Redesigning a minibinder for a Kribbella DUF1016 protein

Our target is a DUF1016 N-terminal domain-containing protein from Kribbella.

Target sequence: MTSTPTERPSMPAWYPAFLEAVAAHLVLDREPLLTHWWIGRELLRWQEKPDWTNRCLIHLSTDLTARFPAHKGLSVRNLTYMRAFAEAWPHEAYARGPLAGLPWYHHLTLLQLLDNPTLRLWYARQSIDNNWTRAALTTNITNNLYRQAHLRRPPKRPSTD

Starting binder: MSEEDLEDLSPDELKKFRAMLSLIRELRRAIRANAENGSPAISEQIRELIKAYERAMEELFSD

Predicted starting complex, target first:
Amino acid sequence: MTSTPTERPSMPAWYPAFLEAVAAHLVLDREPLLTHWWIGRELLRWQEKPDWTNRCLIHLSTDLTARFPAHKGLSVRNLTYMRAFAEAWPHEAYARGPLAGLPWYHHLTLLQLLDNPTLRLWYARQSIDNNWTRAALTTNITNNLYRQAHLRRPPKRPSTD
Amino acid sequence: MSEEDLEDLSPDELKKFRAMLSLIRELRRAIRANAENGSPAISEQIRELIKAYERAMEELFSD
């Protein structure tokens, strides 16, 4: 007859608990950035299991997408960045406070282009205060706006005195 | 992000994702060069790189 299908024969016994732990964050009425942060925390916690493989993340994306078909942003690539976000900002207070006014896709650019958390915070603050588009954020990072703002450079205007 | 994160991507998605990673590497190189030289200038090549990066991000993360 048919093969003996197992739902996920390669998935660890704890996988259903992992799926439910992440899914619980998607049903809470929370700010999206905070939801992304908590999903990232779950990923960091569960990946410490000795039999974790990246297949767990792939299956999670599939299962979450099936359960929440109206939710955007549950791709493996987005889940991977939620993990990176929570790793970069190990306290919930960052997502509730200084980072809260910045949209998710601006945070992706900060994570992708910068390693230094001081620089990430600075550019996040500037983006919020000046209502930068993500393109403006990218341009200002690439032009090293931080250095310009922290160094007195001779302007093209002549010095007096 | 690692090559293992790419295992479930369609061939088209994989090509786009690899292109985005290449753009990120080039942008990071430009950032280091500007920090080292103290120059704020952005060449036409860097502006085109930023445009390509923004398109890649929209394509890969719009859903």

Nobody has measured binding here; every structure and outcome comes from computational prediction.

Predicted affinity for our first variant, D5L/I31Q/P40Q, goes down sharply. In the starting design, Asp5 hydrogen-bonds to target Asn54, Ile31 rests against target Ile141 and Thr142, and Pro40 meets target Asn143 and Gln148. Leucine has no polar side chain and glutamine is less hydrophobic than isoleucine, so either may hurt, but no reliable pose emerges to tell us.

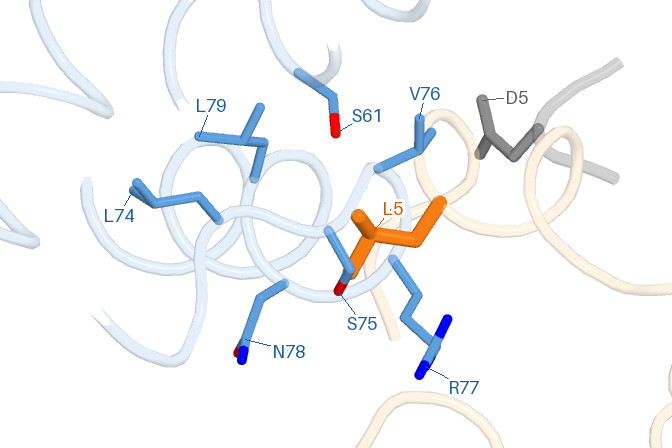
D5L on the earlier pose near target Ser61, Val76 and Arg77, with the old side chain gray, the new one orange and target residues blue. Throughout, dashed lines are the polar contacts of just the one model drawn; some don't hold up in repeat predictions, and the text doesn't count them.

The I24N/N34Q/E54Y variant is predicted to bind far less tightly than the running best, still the starting design. Binder Ile24 lies against target Gln112, and binder Asn34 bonds to the backbone of target Thr142. Binder Glu54 makes a salt bridge with target Arg134, which neutral tyrosine cannot reproduce.

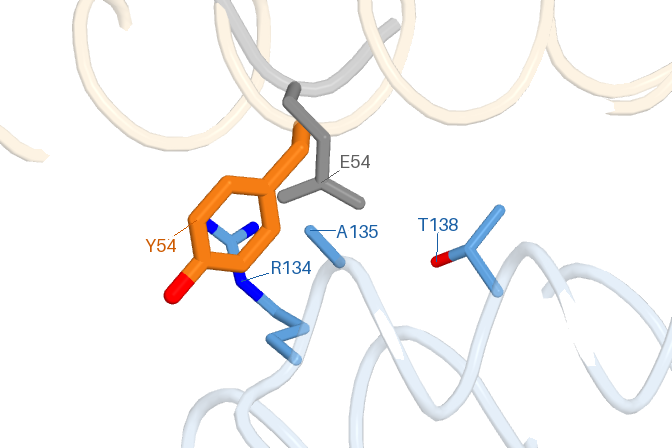
E54Y on the earlier pose, with target Arg134, Ala135 and Thr138.

For E13P/M57I/F61L, the predicted verdict is much worse. Proline enters the binder's first helix, which it may distort. On the second helix, Met57 covers target Leu108 and Gln112, while Phe61 nestles among target Arg77, Asn78, Tyr81, Tyr105 and Leu108. Leucine probably fills that aromatic site less well.

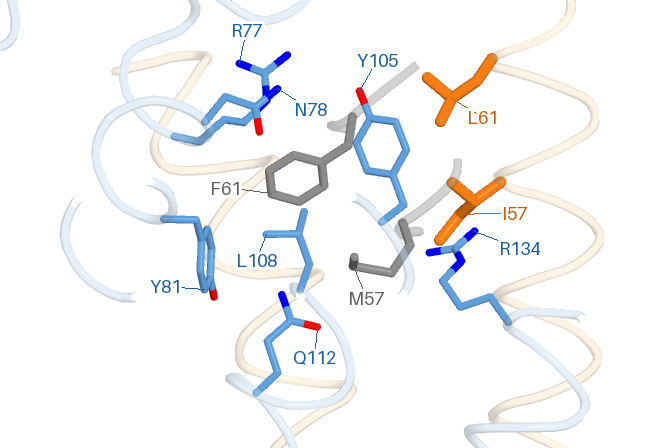
F61L and M57I on the earlier pose, with target Tyr81, Tyr105 and Leu108.

Predicted affinity for I31P/E54L/F61I falls steeply. The binder gives up the charge at 54 and the ring at 61, and takes a proline within a helix. Any of these could explain why the model cannot place it.

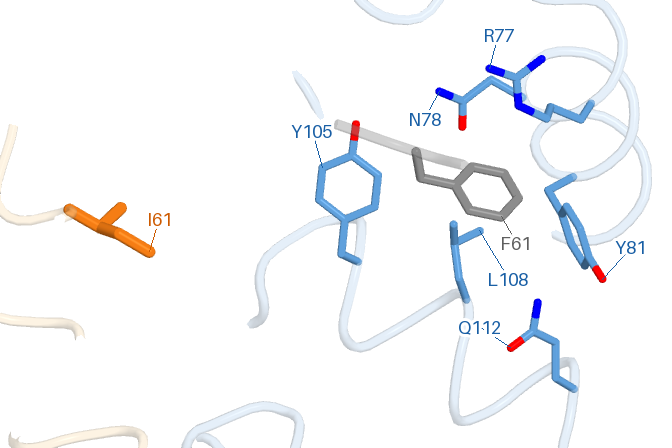
F61I on the earlier pose, with target Arg77, Tyr81 and Tyr105.

We expect L27A/R28K/E54P to bind far more weakly than the running best. Binder Leu27 touches target Leu113, which alanine may not reach. Binder Arg28 pairs with target Asp115, and lysine keeps that charge, so the shortened side chain and the helical proline are likelier culprits.

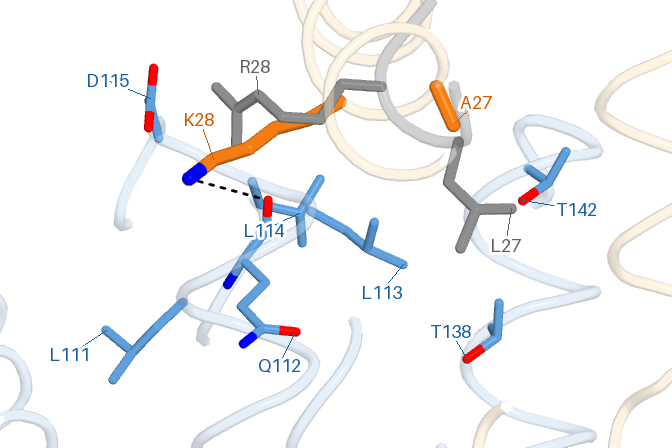
R28K and L27A, with target Gln112, Leu113 and Asp115.

With E7L/I24L/D63E, modelled binding is much worsened. Binder Glu7 and Asp63 only graze the target, and leucine resembles the isoleucine beside target Gln112. These contacts do not explain so large a loss.

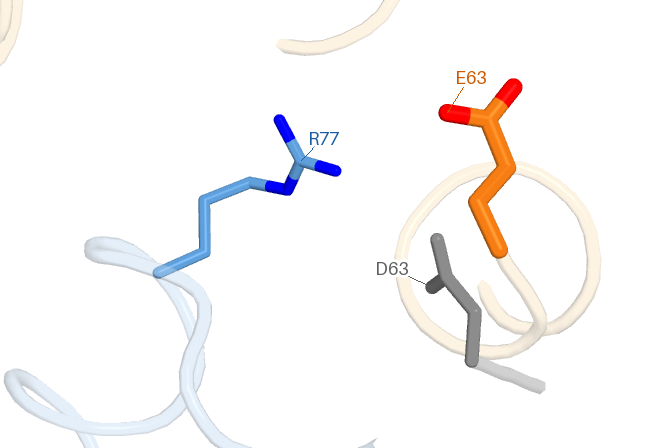
D63E, with target Arg77.

Predicted affinity for I31L/P40K/F61W drops a long way. The binder's position 31 changes its branching, position 40 gains a charge, and position 61 gets a larger ring. Tryptophan might crowd the space between the target's tyrosines, though we have no trustworthy pose to check.

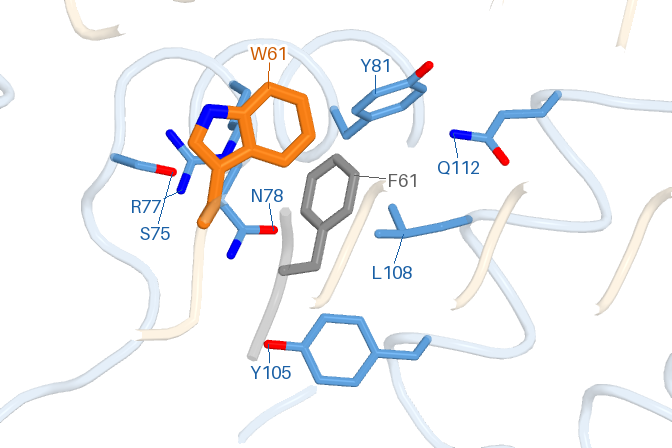
F61W on the earlier pose, with target Tyr81, Tyr105 and Leu108.

The I31L/L60E/D63E variant is expected to hold the target far less tightly than the running best. It docks differently. Where binder Leu60 made a backbone hydrogen bond to target Arg77, Glu60 bonds to target His91, and the other substituted residues find no lasting partner.

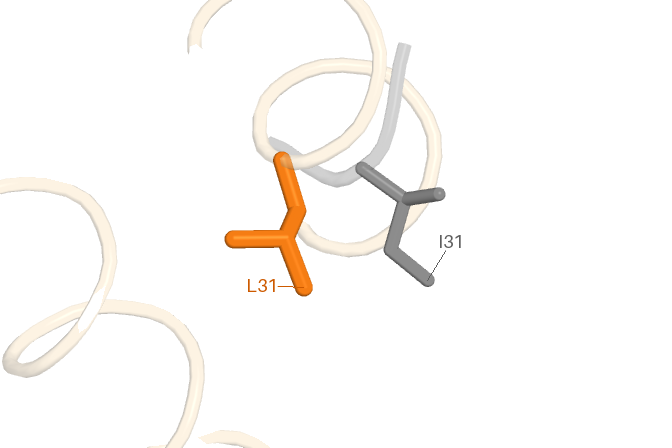
I31L, with the old binder laid onto the new pose and no target residue close enough to draw.

For E4L/D5Q/Y53S, the computed verdict is much worse. Binder Glu4 and Asp5 both bond to target Asn54. Binder Tyr53 hydrogen-bonds to target Thr109 and Gln112 and leans on Thr138. Serine keeps a hydroxyl but loses the ring, plausibly leaving a gap.

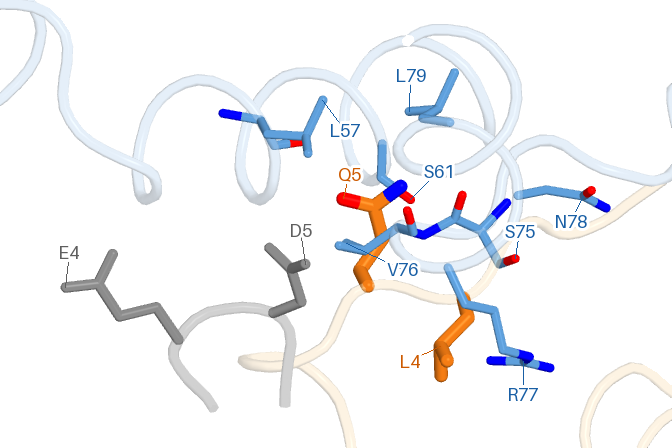
D5Q and E4L on the earlier pose, with target Ser61, Val76 and Arg77.

Predicted affinity for E4Q/E7D/G38V goes far down. Binder Glu4 bonds through its backbone, and Glu7 and Gly38 merely brush the target, so the contacts offer little explanation. Perhaps valine strains the binder loop where glycine sits.

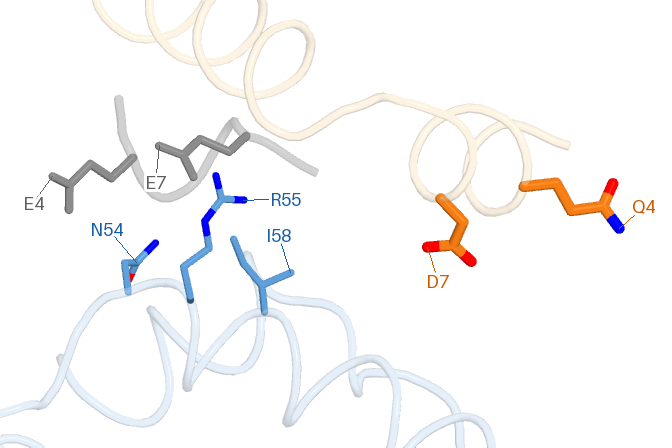
E7D and E4Q on the earlier pose, with target Asn54, Arg55 and Ile58.

The M57Q/E58L/F61L variant is predicted to bind much less tightly than the running best. The pose shifts, none of the new side chains stays in contact, and binder Glu54 loses its salt bridge to target Arg134. Weakening two neighboring hydrophobic contacts may have loosened this end of the helix.

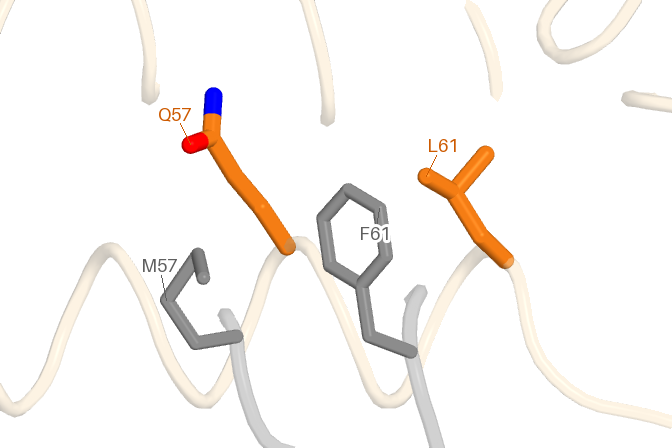
F61L and M57Q, with the old binder laid onto the new pose and no target residue close enough to draw.

With E4L/A35G/F61H, predicted binding is greatly worsened. The binder adopts another pose, and all three positions lose their partners, including the backbone bond from Ala35 to target Arg147. Glycine tends to destabilize helices, and histidine is smaller and more polar than phenylalanine.

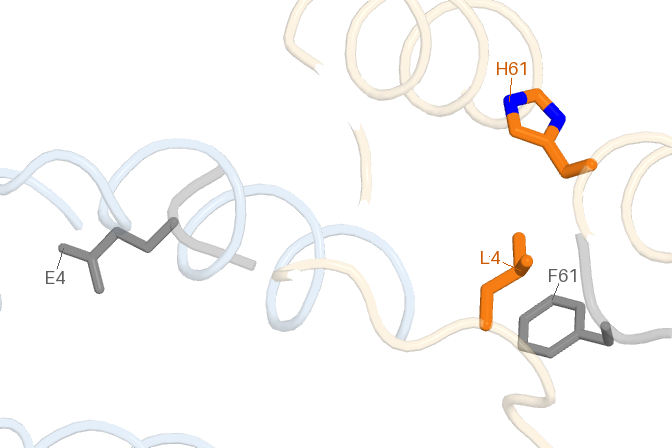
F61H and E4L, with the old binder laid onto the new pose and no target residue close enough to draw.

Predicted affinity for I31L/I46P/E54K plunges. Proline interrupts the binder's second helix, and lysine puts a positive charge where glutamate paired with target Arg134. Repulsion is plausible, but no convincing complex forms to show it.

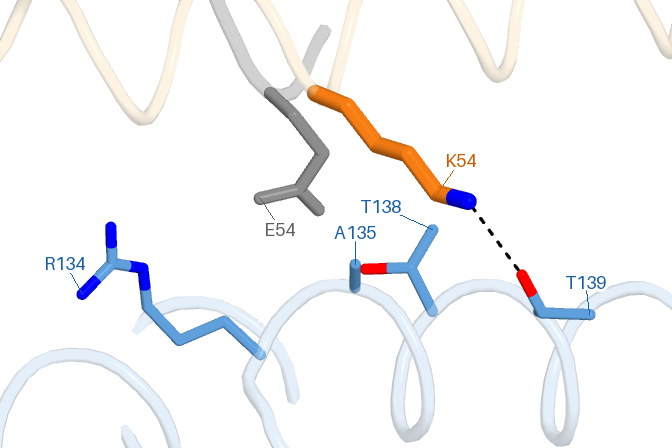
E54K, with target Arg134, Ala135 and Thr138.

The L9N/I50T/D63L variant is predicted to bind more tightly than the running best, and takes its place. Binder Leu9 hardly reached target Arg77; in a shifted pose, Asn9 hydrogen-bonds to target Ser61 and the backbone of Val76. At the binder's tail, Leu63 settles against target Tyr105 and Arg134, where aspartate contributed little. Binder Thr50 only skims target Thr138 and Thr142, which isoleucine covered. The new contacts at either end may outweigh that loss, but we cannot separate the substitutions.

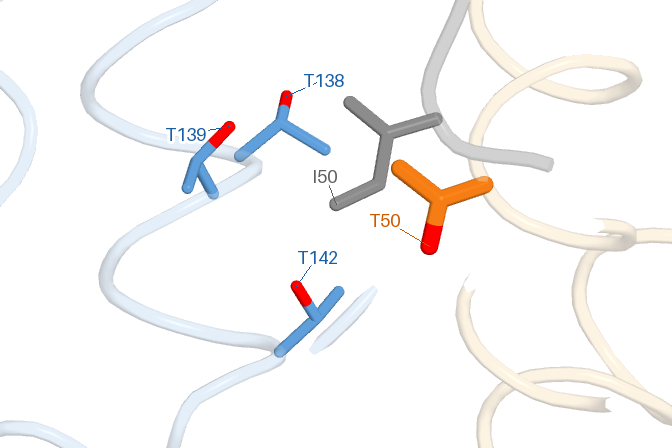
I50T, with target Thr138, Thr139 and Thr142.

For F17Q/A35V/E54Y, the predicted verdict is much worse. In the running best, Phe17 lies against target Arg77, Thr80 and Tyr81. Glutamine removes that ring, tyrosine again removes the charge facing target Arg134, and valine adds bulk near target Arg147. The model finds no dependable pose.

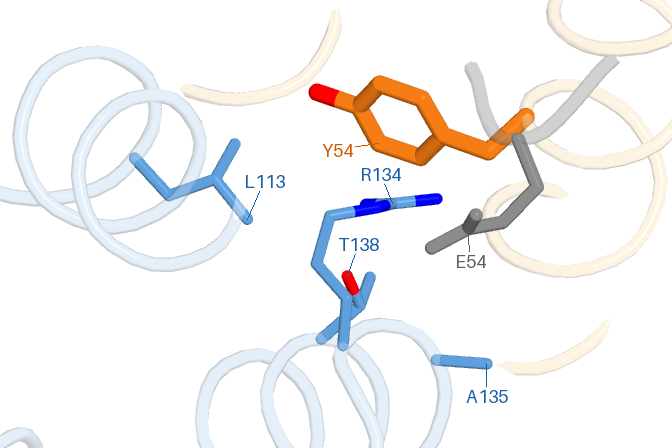
E54Y on the earlier pose, with target Arg134, Ala135 and Thr138.

Predicted affinity for R28K/A35V/Y53F goes up, and we carry all three substitutions forward. Binder Lys28 preserves arginine's contacts, including the salt bridge to target Asp115. Binder Val35 trades a backbone hydrogen bond for packing against target Arg147. Binder Phe53 gives up tyrosine's hydrogen bonds but adds target Leu113 to its neighbors Gln112 and Thr138, suggesting that the ring matters more than the hydroxyl. Notice that R28K and A35V each appeared in a losing variant, so their companions may have caused those losses.

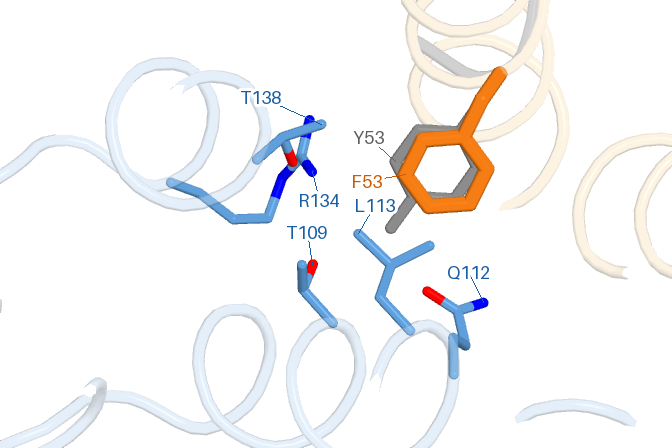
Y53F, with target Thr109, Gln112, Leu113 and Thr138.

We expect E7T/T50I/L60W to bind far less tightly than the running best. By now, binder Glu7 lies along target Asn54, Arg55 and Ile58, and binder Thr50 hydrogen-bonds to target Thr142. In the variant's shifted pose, Thr7 scarcely reaches the target and Ile50 moves to target Ala135. Binder Trp60 keeps leucine's contacts with target Arg77, but binder Asp8 loses its salt bridge to that arginine. The lost polar contacts may account for the drop.

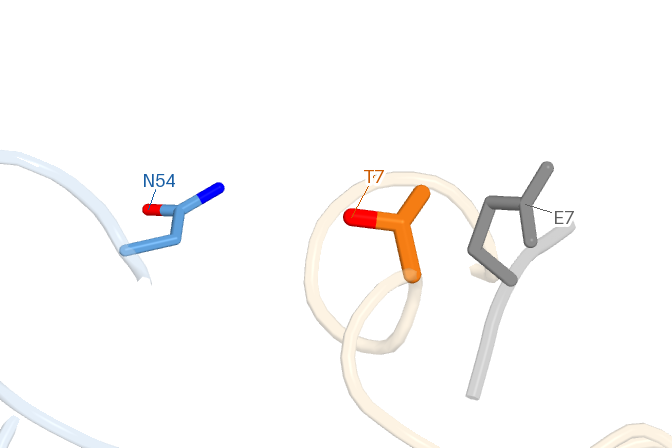
E7T, with the old binder laid onto the new pose and target Asn54 drawn.

With M1W/E7K/I24N, modelled binding is much worsened. Tryptophan enlarges the binder residue against target Thr80 and Tyr81, lysine brings a like charge near target Arg55, and asparagine removes hydrophobic surface beside target Gln112. Without a credible pose, each remains a suspect.

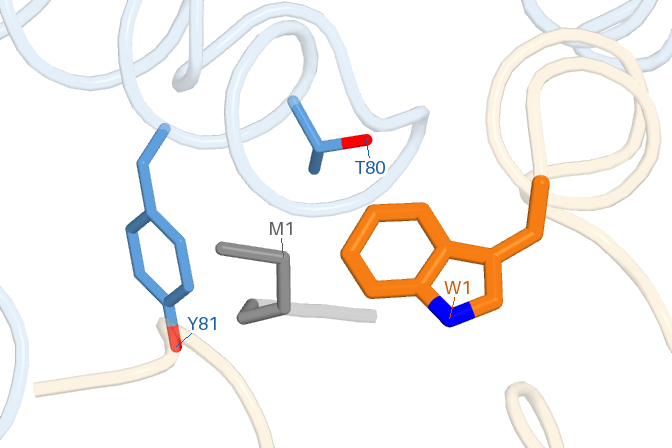
M1W on the earlier pose, with target Thr80 and Tyr81.

The best design overall carries L9N/R28K/A35V/I50T/Y53F/D63L. It is predicted to bind far better than the start, with a confidently modelled interface.

Final binder: MSEEDLEDNSPDELKKFRAMLSLIRELKRAIRANVENGSPAISEQIRELTKAFERAMEELFSL

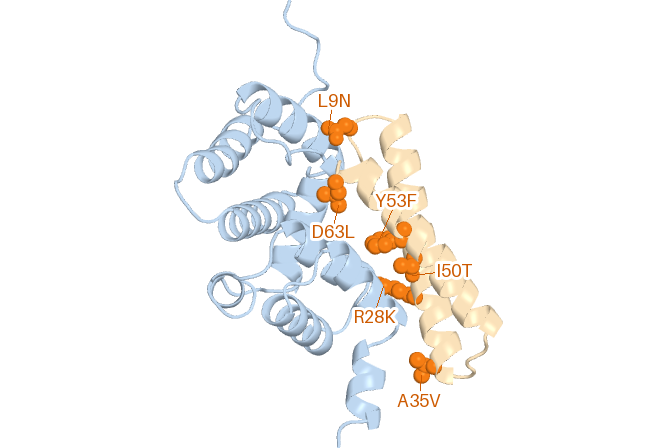
The final complex, with the target pale blue, the binder pale orange and side chains that differ from the start as orange spheres.

So what does this target want? Every variant combines substitutions, so these lessons are inferences. The predictions favor hydrophobic side chains along the binder's helices: Phe61 against target Tyr81 and Tyr105, Phe17 against Arg77 and Tyr81, Phe53 and Met57 around Gln112, Ile24 beside that same glutamine, and Ile31 against Thr142. Val35 and Leu63 extend this packing.

They also favor matched charges, with binder Glu54 facing target Arg134, lysine or arginine at 28 facing target Asp115, and binder Asp8 and Glu13 facing target Arg77. Small polar residues suit binder positions 9, beside target Ser61, and 50, beside target Thr142. They argue against prolines within the helices and against replacing binder Ile24, Ile31, Glu54 or Phe61, since every variant that does so, even conservatively, is predicted to bind far worse.